# Shaping a minibinder against a DsrE family protein

The target is a DsrE family protein from Weissella soli, and the sequence used here may be just one domain of it. The binding site is a surface of helices and loops, approached by a 94-residue minibinder through two helices of its own.

Target sequence: MDVIFHIDETIKWPTVLSNLKHMNEWYKQTGTTGTIELLINGEAVEQAMKASDVNFTEMIDRNIKIAVCQNSLDQRQIAKEDLKDAVSLVVPSGVVELAIKQQQGYSYIKP

Starting binder: SAKLIKKIKRAFKRQQLLIHLAVEKVLRKQAEKKIKQLVKQAGGSANTAQGKRQVQQRKEQLRQASHNRVQKKKAKIQKTFQRLMQRAIKALLQ

Computed backbone of the complex, before any changes:
Amino acid sequence: MDVIFHIDETIKWPTVLSNLKHMNEWYKQTGTTGTIELLINGEAVEQAMKASDVNFTEMIDRNIKIAVCQNSLDQRQIAKEDLKDAVSLVVPSGVVELAIKQQQGYSYIKP
Amino acid sequence: SAKLIKKIKRAFKRQQLLIHLAVEKVLRKQAEKKIKQLVKQAGGSANTAQGKRQVQQRKEQLRQASHNRVQKKKAKIQKTFQRLMQRAIKALLQ
Repeated sequence: MDVIFHIDETIKWPTVLSNLKHMNEWYKQTGTTGTIELLINGEAVEQAMKASDVNFTEMIDRNIKIAVCQNSLDQRQIAKEDLKDAVSLVVPSGVVELAIKQQQGYSYIKP
Repeated sequence: SAKLIKKIKRAFKRQQLLIHLAVEKVLRKQAEKKIKQLVKQAGGSANTAQGKRQVQQRKEQLRQASHNRVQKKKAKIQKTFQRLMQRAIKALLQ
């Protein structure tokens, strides 16, 4: 089962991190395999910066794929080198990534 | 020149963003500290289904209040940086 989580508001980080943890735990408990991806766009890309102390370590430990929207970075003058090493991928457009993954059969979850 | 103006705008926006992150960090840590105290004070009453919902609702209220404070400070900082940036560009074009 492949899932893509979506965060676009800074206030949602605690909820999104909690939901990703519970989804991973459910995968492990049930023996479910597949990709868990988080797509970050809008203002939420600010917490993907190295200067942000929002913790991405648990997502890395749980093999969650972290994708960030390039358009959102450009709008905020954030360079790729300013991003946490935990960021797996920078995609040209966040909404296009969401559409592509849903077309590929990913379940879409926006907490 | 247009190239130098673009560099100045980028530099101001980068500094503005770094200050936004610093403000967000301070205010978020303050809110999470209050949330920790709230959970500690709730103790065993947070183990029931209704207690868990009540604690979660109060957590969301504290986080929303912190978010609102951050947005107010971001707006104020943005106005200050806009003025400073425009003054710097005006001085350059003299």

The binder's helix 1 lies along the target from Glu46 to Asp53 and also reaches Gln77, Ile78 and Asp82. Its helix 2 meets the target's Ile11, Pro14 and Glu46. Every structure and outcome here is a computational estimate, and none has been measured.

Each trial makes one mutation in the parent sequence, meaning the best design up to that point.

## The contacts with Pro14 and Asp82

If R63H is tested, it should come out level with the parent sequence. The binder's Arg63, on helix 2, rests against the target's Pro14, and histidine does the same. Proline offers a nonpolar ring with no charge to pair with, so either side chain can plausibly cover it. Arg63 stays.

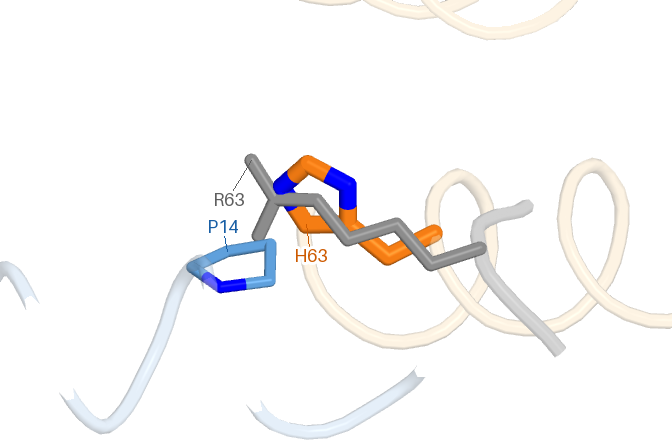
R63H beside the target's Pro14, with the old side chain in gray, the new one in orange and target residues in blue. Dashes in these pictures mark polar contacts in a single prediction; some don't hold up in repeat predictions, and the text doesn't count them.

In the R14W variant, the binder's predicted hold on the target is far weaker. Arg14, on helix 1, forms a salt bridge with the target's Asp82, and with tryptophan there the complex cannot be modelled reliably. A bulky, neutral ring cannot replace that charge pairing, which is the likely problem. The mutation is dropped.

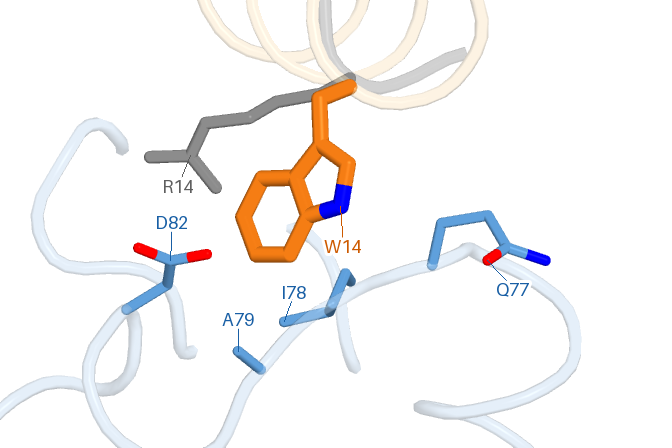
R14W laid onto the parent's pose, with the target's Gln77, Ile78, Ala79 and Asp82.

## Around the Thr10 helix and the Asp53 loop

The complex formed with the binder bearing E24S is likely no different in strength from the parent's. Glu24, on helix 1, only grazes the target's Thr10 and Gln47, and serine makes no lasting contact. Those light touches seem to contribute little, and the parent sequence is unchanged.

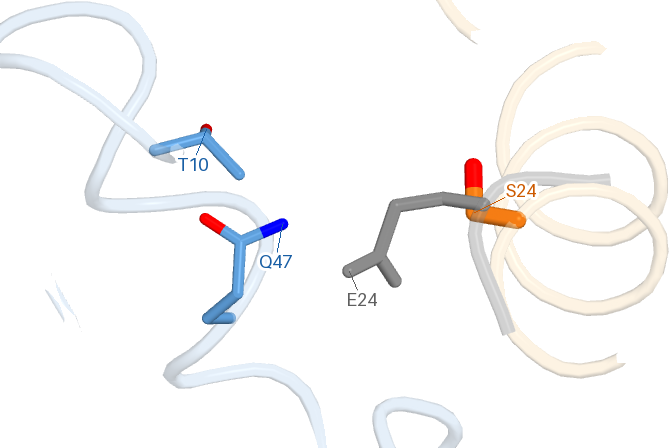
E24S with the target's Thr10 and Gln47.

With E24K in place, the target is predicted to be engaged far worse than by the parent sequence. The glancing contacts of Glu24 give way to a binder with no dependable placement. Since serine is tolerated, losing the acid is unlikely to be the cause. Lysine's length or positive charge may be at fault, though the contacts do not show how. Glu24 is kept.

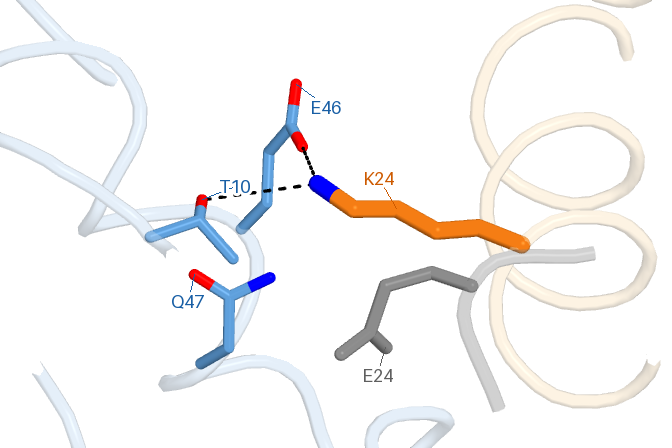
E24K with the target's Thr10, Glu46 and Gln47.

The H67M mutation is expected to be neutral for binding. His67, on helix 2, sits against the target's Ile11, and the flexible, nonpolar methionine touches both Ile11 and Thr10. Meanwhile, the binder's Leu17 loses its contacts with the target's Glu46, Met49 and Ile78. The gain and loss may cancel, and His67 remains.

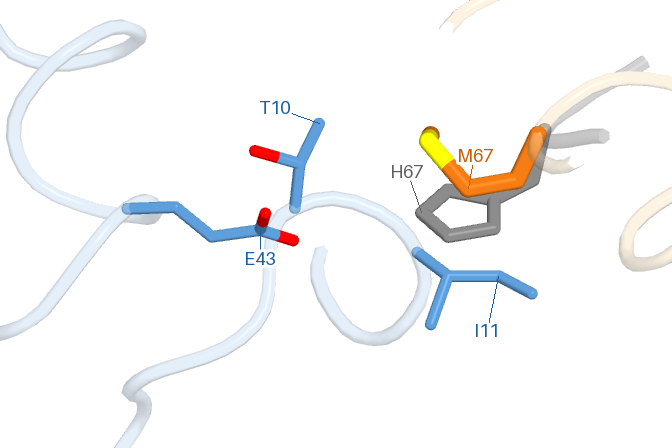
H67M with the target's Thr10, Ile11 and Glu43.

K25F should come out behind the parent sequence. Lys25, on helix 1, lies against the target's loop residue Asp53 without forming a salt bridge. With phenylalanine, the binder's position becomes uncertain. A large aromatic ring is probably a poor neighbor for this acidic loop, and it is not adopted.

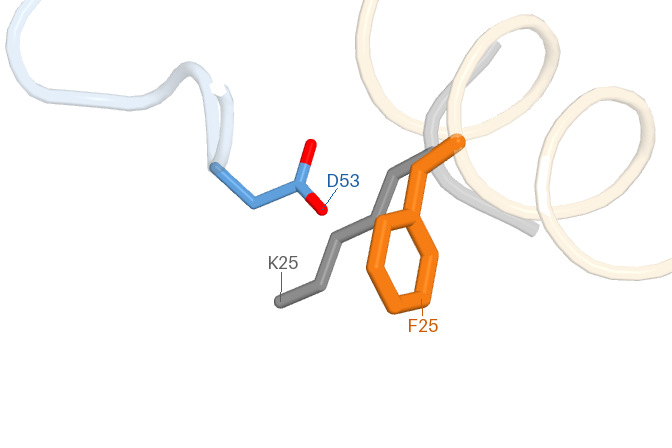
K25F with the target's Asp53.

In the K25A variant, the modelled hold on the target is stronger. Alanine only brushes the target's Asp53, where lysine pressed against it, so the benefit does not come from more contact at this position. Together with the phenylalanine result, this suggests that a small side chain lets the helix settle beside the loop. Alanine also favors helices. K25A joins the parent sequence.

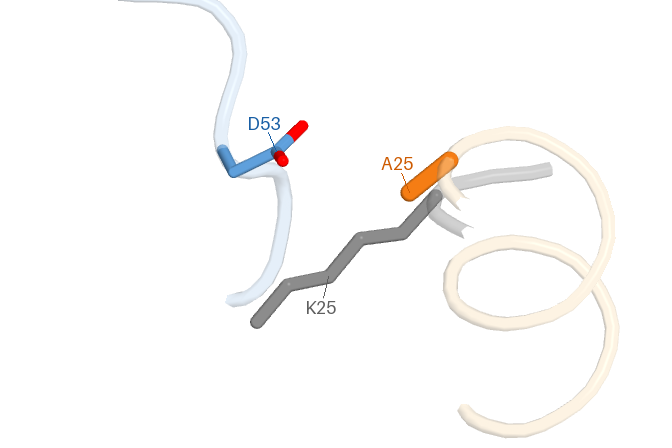
K25A with the target's Asp53.

Tried on this new parent, R63H gives a complex that is likely about as tight as before. Histidine again takes over arginine's contact with the target's Pro14. A salt bridge between the binder's Lys29 and the target's Asp53 disappears at no evident cost. Arg63 stays, although the position appears to accept either residue.

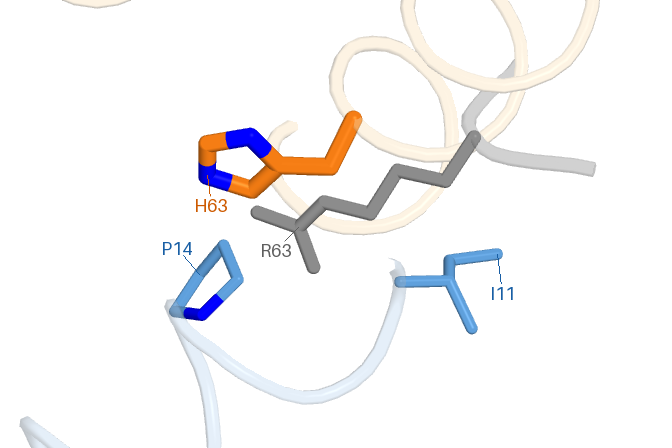
R63H with the target's Ile11 and Pro14.

## Along helix 1 and just outside the contact surface

With L21K in place, the target is expected to be engaged far worse than by the parent sequence. The binder's Leu21 nestles against the target's Glu46, Met49 and Ala51, while the lysine variant finds no convincing pose. Despite the nearby acid, this spot seems to call for nonpolar packing, and burying a charge in it would be costly. Leu21 is retained.

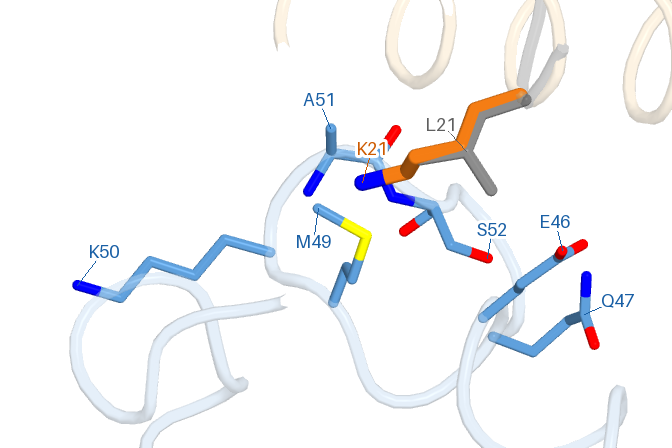
L21K laid onto the parent's pose, with the target's Glu46, Gln47, Met49, Lys50, Ala51 and Ser52.

The H20G mutation is predicted to help binding. Neither histidine nor glycine at this helix 1 position keeps up any contact with the target, and the binder's Lys29 loses its salt bridge to the target's Asp53. The contacts do not explain the gain, and glycine usually destabilizes a helix, so this is no general recipe. H20G is carried forward alongside K25A.

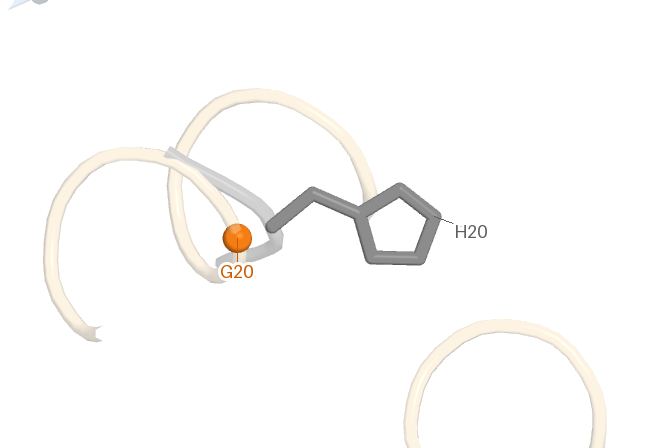
H20G, with no target residue close enough to be drawn.

If R14F is tested, it should fall far behind the parent sequence. The salt bridge from the binder's Arg14 to the target's Asp82 cannot form with phenylalanine, and no reliable complex emerges. Phenylalanine is smaller than tryptophan but just as uncharged, which again points to the missing charge. Arg14 stays.

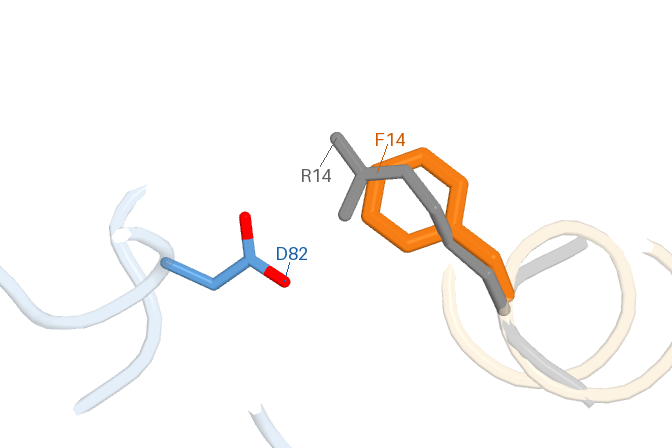
R14F laid onto the parent's pose, with the target's Asp82.

In the V70T variant, the binder's computed hold on the target is stronger. Threonine has much the same shape as valine, with a hydroxyl in place of one methyl group. Neither residue makes steady contact with the target from this helix 2 position, and the binder's Glu24 stops packing against the target's Gln47. The reason for the gain is not visible in these contacts. V70T enters the parent sequence.

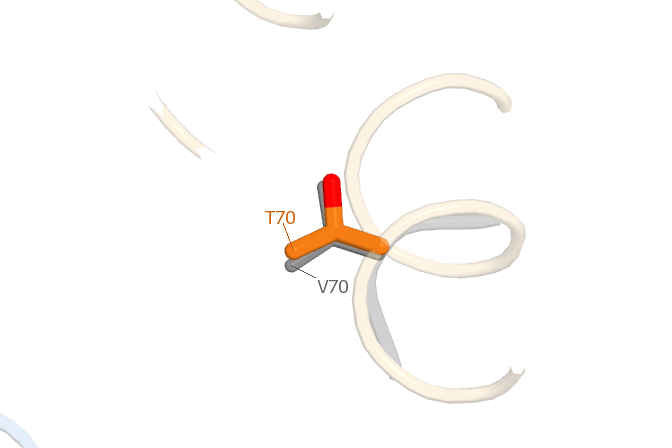
V70T, with no target residue near enough to be drawn.

The complex formed with the binder bearing L17E is likely far looser than the parent's. Leu17, on helix 1, fits against the target's Glu46, Met49 and Ile78, whereas glutamate leaves the binding arrangement unresolved. It would put a negative charge beside two nonpolar side chains and another acid, probably trading good packing for repulsion. Leu17 is kept.

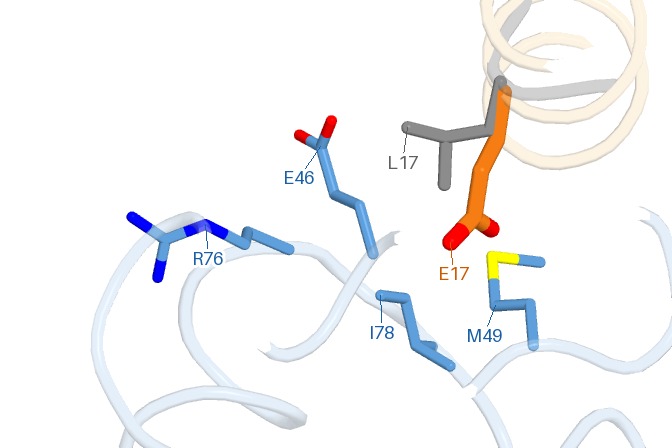
L17E with the target's Glu46, Met49, Arg76 and Ile78.

## Facing Asp53 and Asp82

With A25K restoring the original lysine, the target is predicted to be engaged worse than by the parent sequence. The binder's Ala25 by now rests against the target's Asp53. Lysine does too, but the binder's Arg28 then loses its packing against that aspartate. The longer side chain may crowd its neighbor, which fits the earlier preference for a small residue. Ala25 remains.

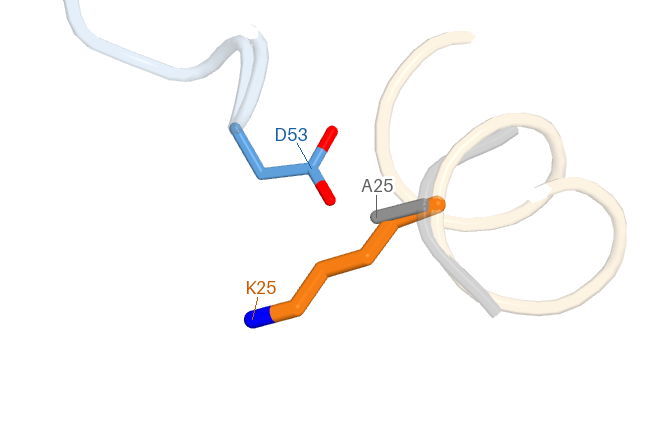
A25K with the target's Asp53.

The R14K mutation is expected to be neutral for binding. Lysine preserves the salt bridge to the target's Asp82, and the binder's Lys13 picks up a contact with the target's Arg76. Set beside the two aromatic variants, this suggests that position 14 needs a positive charge and that either basic residue can supply it. The parent sequence keeps arginine.

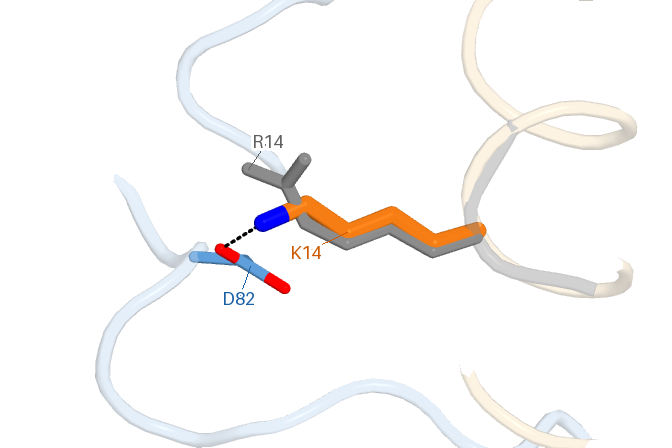
R14K with the target's Asp82.

R28L should come out far behind the parent sequence. Arg28, on helix 1, both packs against the target's Asp53 and forms a salt bridge with it, while leucine has no lasting contact with the target. The binder's Glu24 also ceases to sit close to Asp53, but relief from that pairing of like charges evidently does not compensate. Arginine's reach and charge both appear to suit this spot, and it stays.

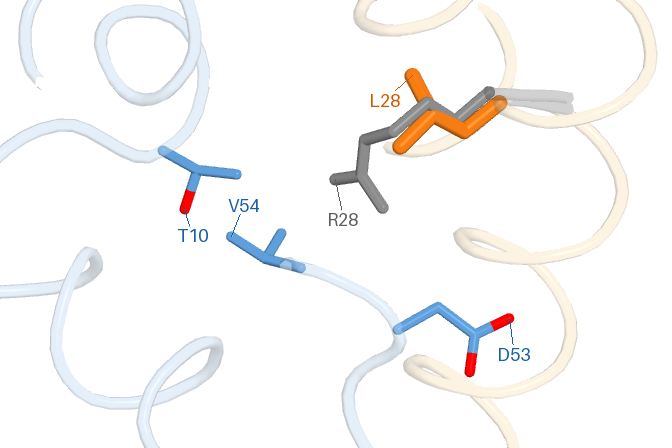
R28L with the target's Thr10, Asp53 and Val54.

## The interface as a whole

The best design combines K25A, H20G and V70T. It is predicted to bind far better than the starting binder, and its interface is modelled with confidence.

Final binder: SAKLIKKIKRAFKRQQLLIGLAVEAVLRKQAEKKIKQLVKQAGGSANTAQGKRQVQQRKEQLRQASHNRTQKKKAKIQKTFQRLMQRAIKALLQ

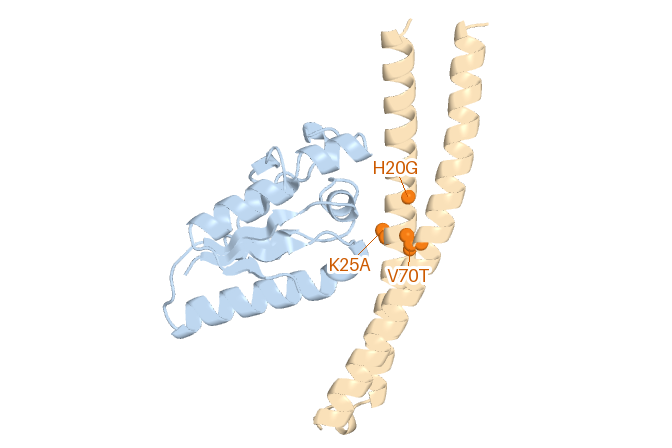
The final complex, with the target in pale blue, the binder in pale orange and the side chains that differ from the start as orange spheres.

The predictions favor a nonpolar center on the binder's helix 1, flanked by positive charges. Leu17 covers the target's Glu46, Met49 and Ile78, while Leu21 covers Glu46, Met49, Ala51 and Ser52. On one side, arginine or lysine at binder position 14 pairs with the target's Asp82. On the other, the binder's Arg28 pairs with the target's Asp53, with a small alanine favored at position 25.

Helix 2 looks more tolerant where it is probed, accepting arginine or histidine at 63 against the target's Pro14, and histidine or methionine at 67 against Ile11. The binder's Lys13, Gln64 and Lys74 meet the target's Gln77, Ile11 and Glu46 respectively, but their importance is untested. Gly20 and Thr70 are favored in this binder for reasons the contacts leave open.

The predictions argue against glutamate at binder position 17, lysine at 21 or 24, long or bulky side chains at 25, and nonpolar replacements for the positive charges at 14 and 28.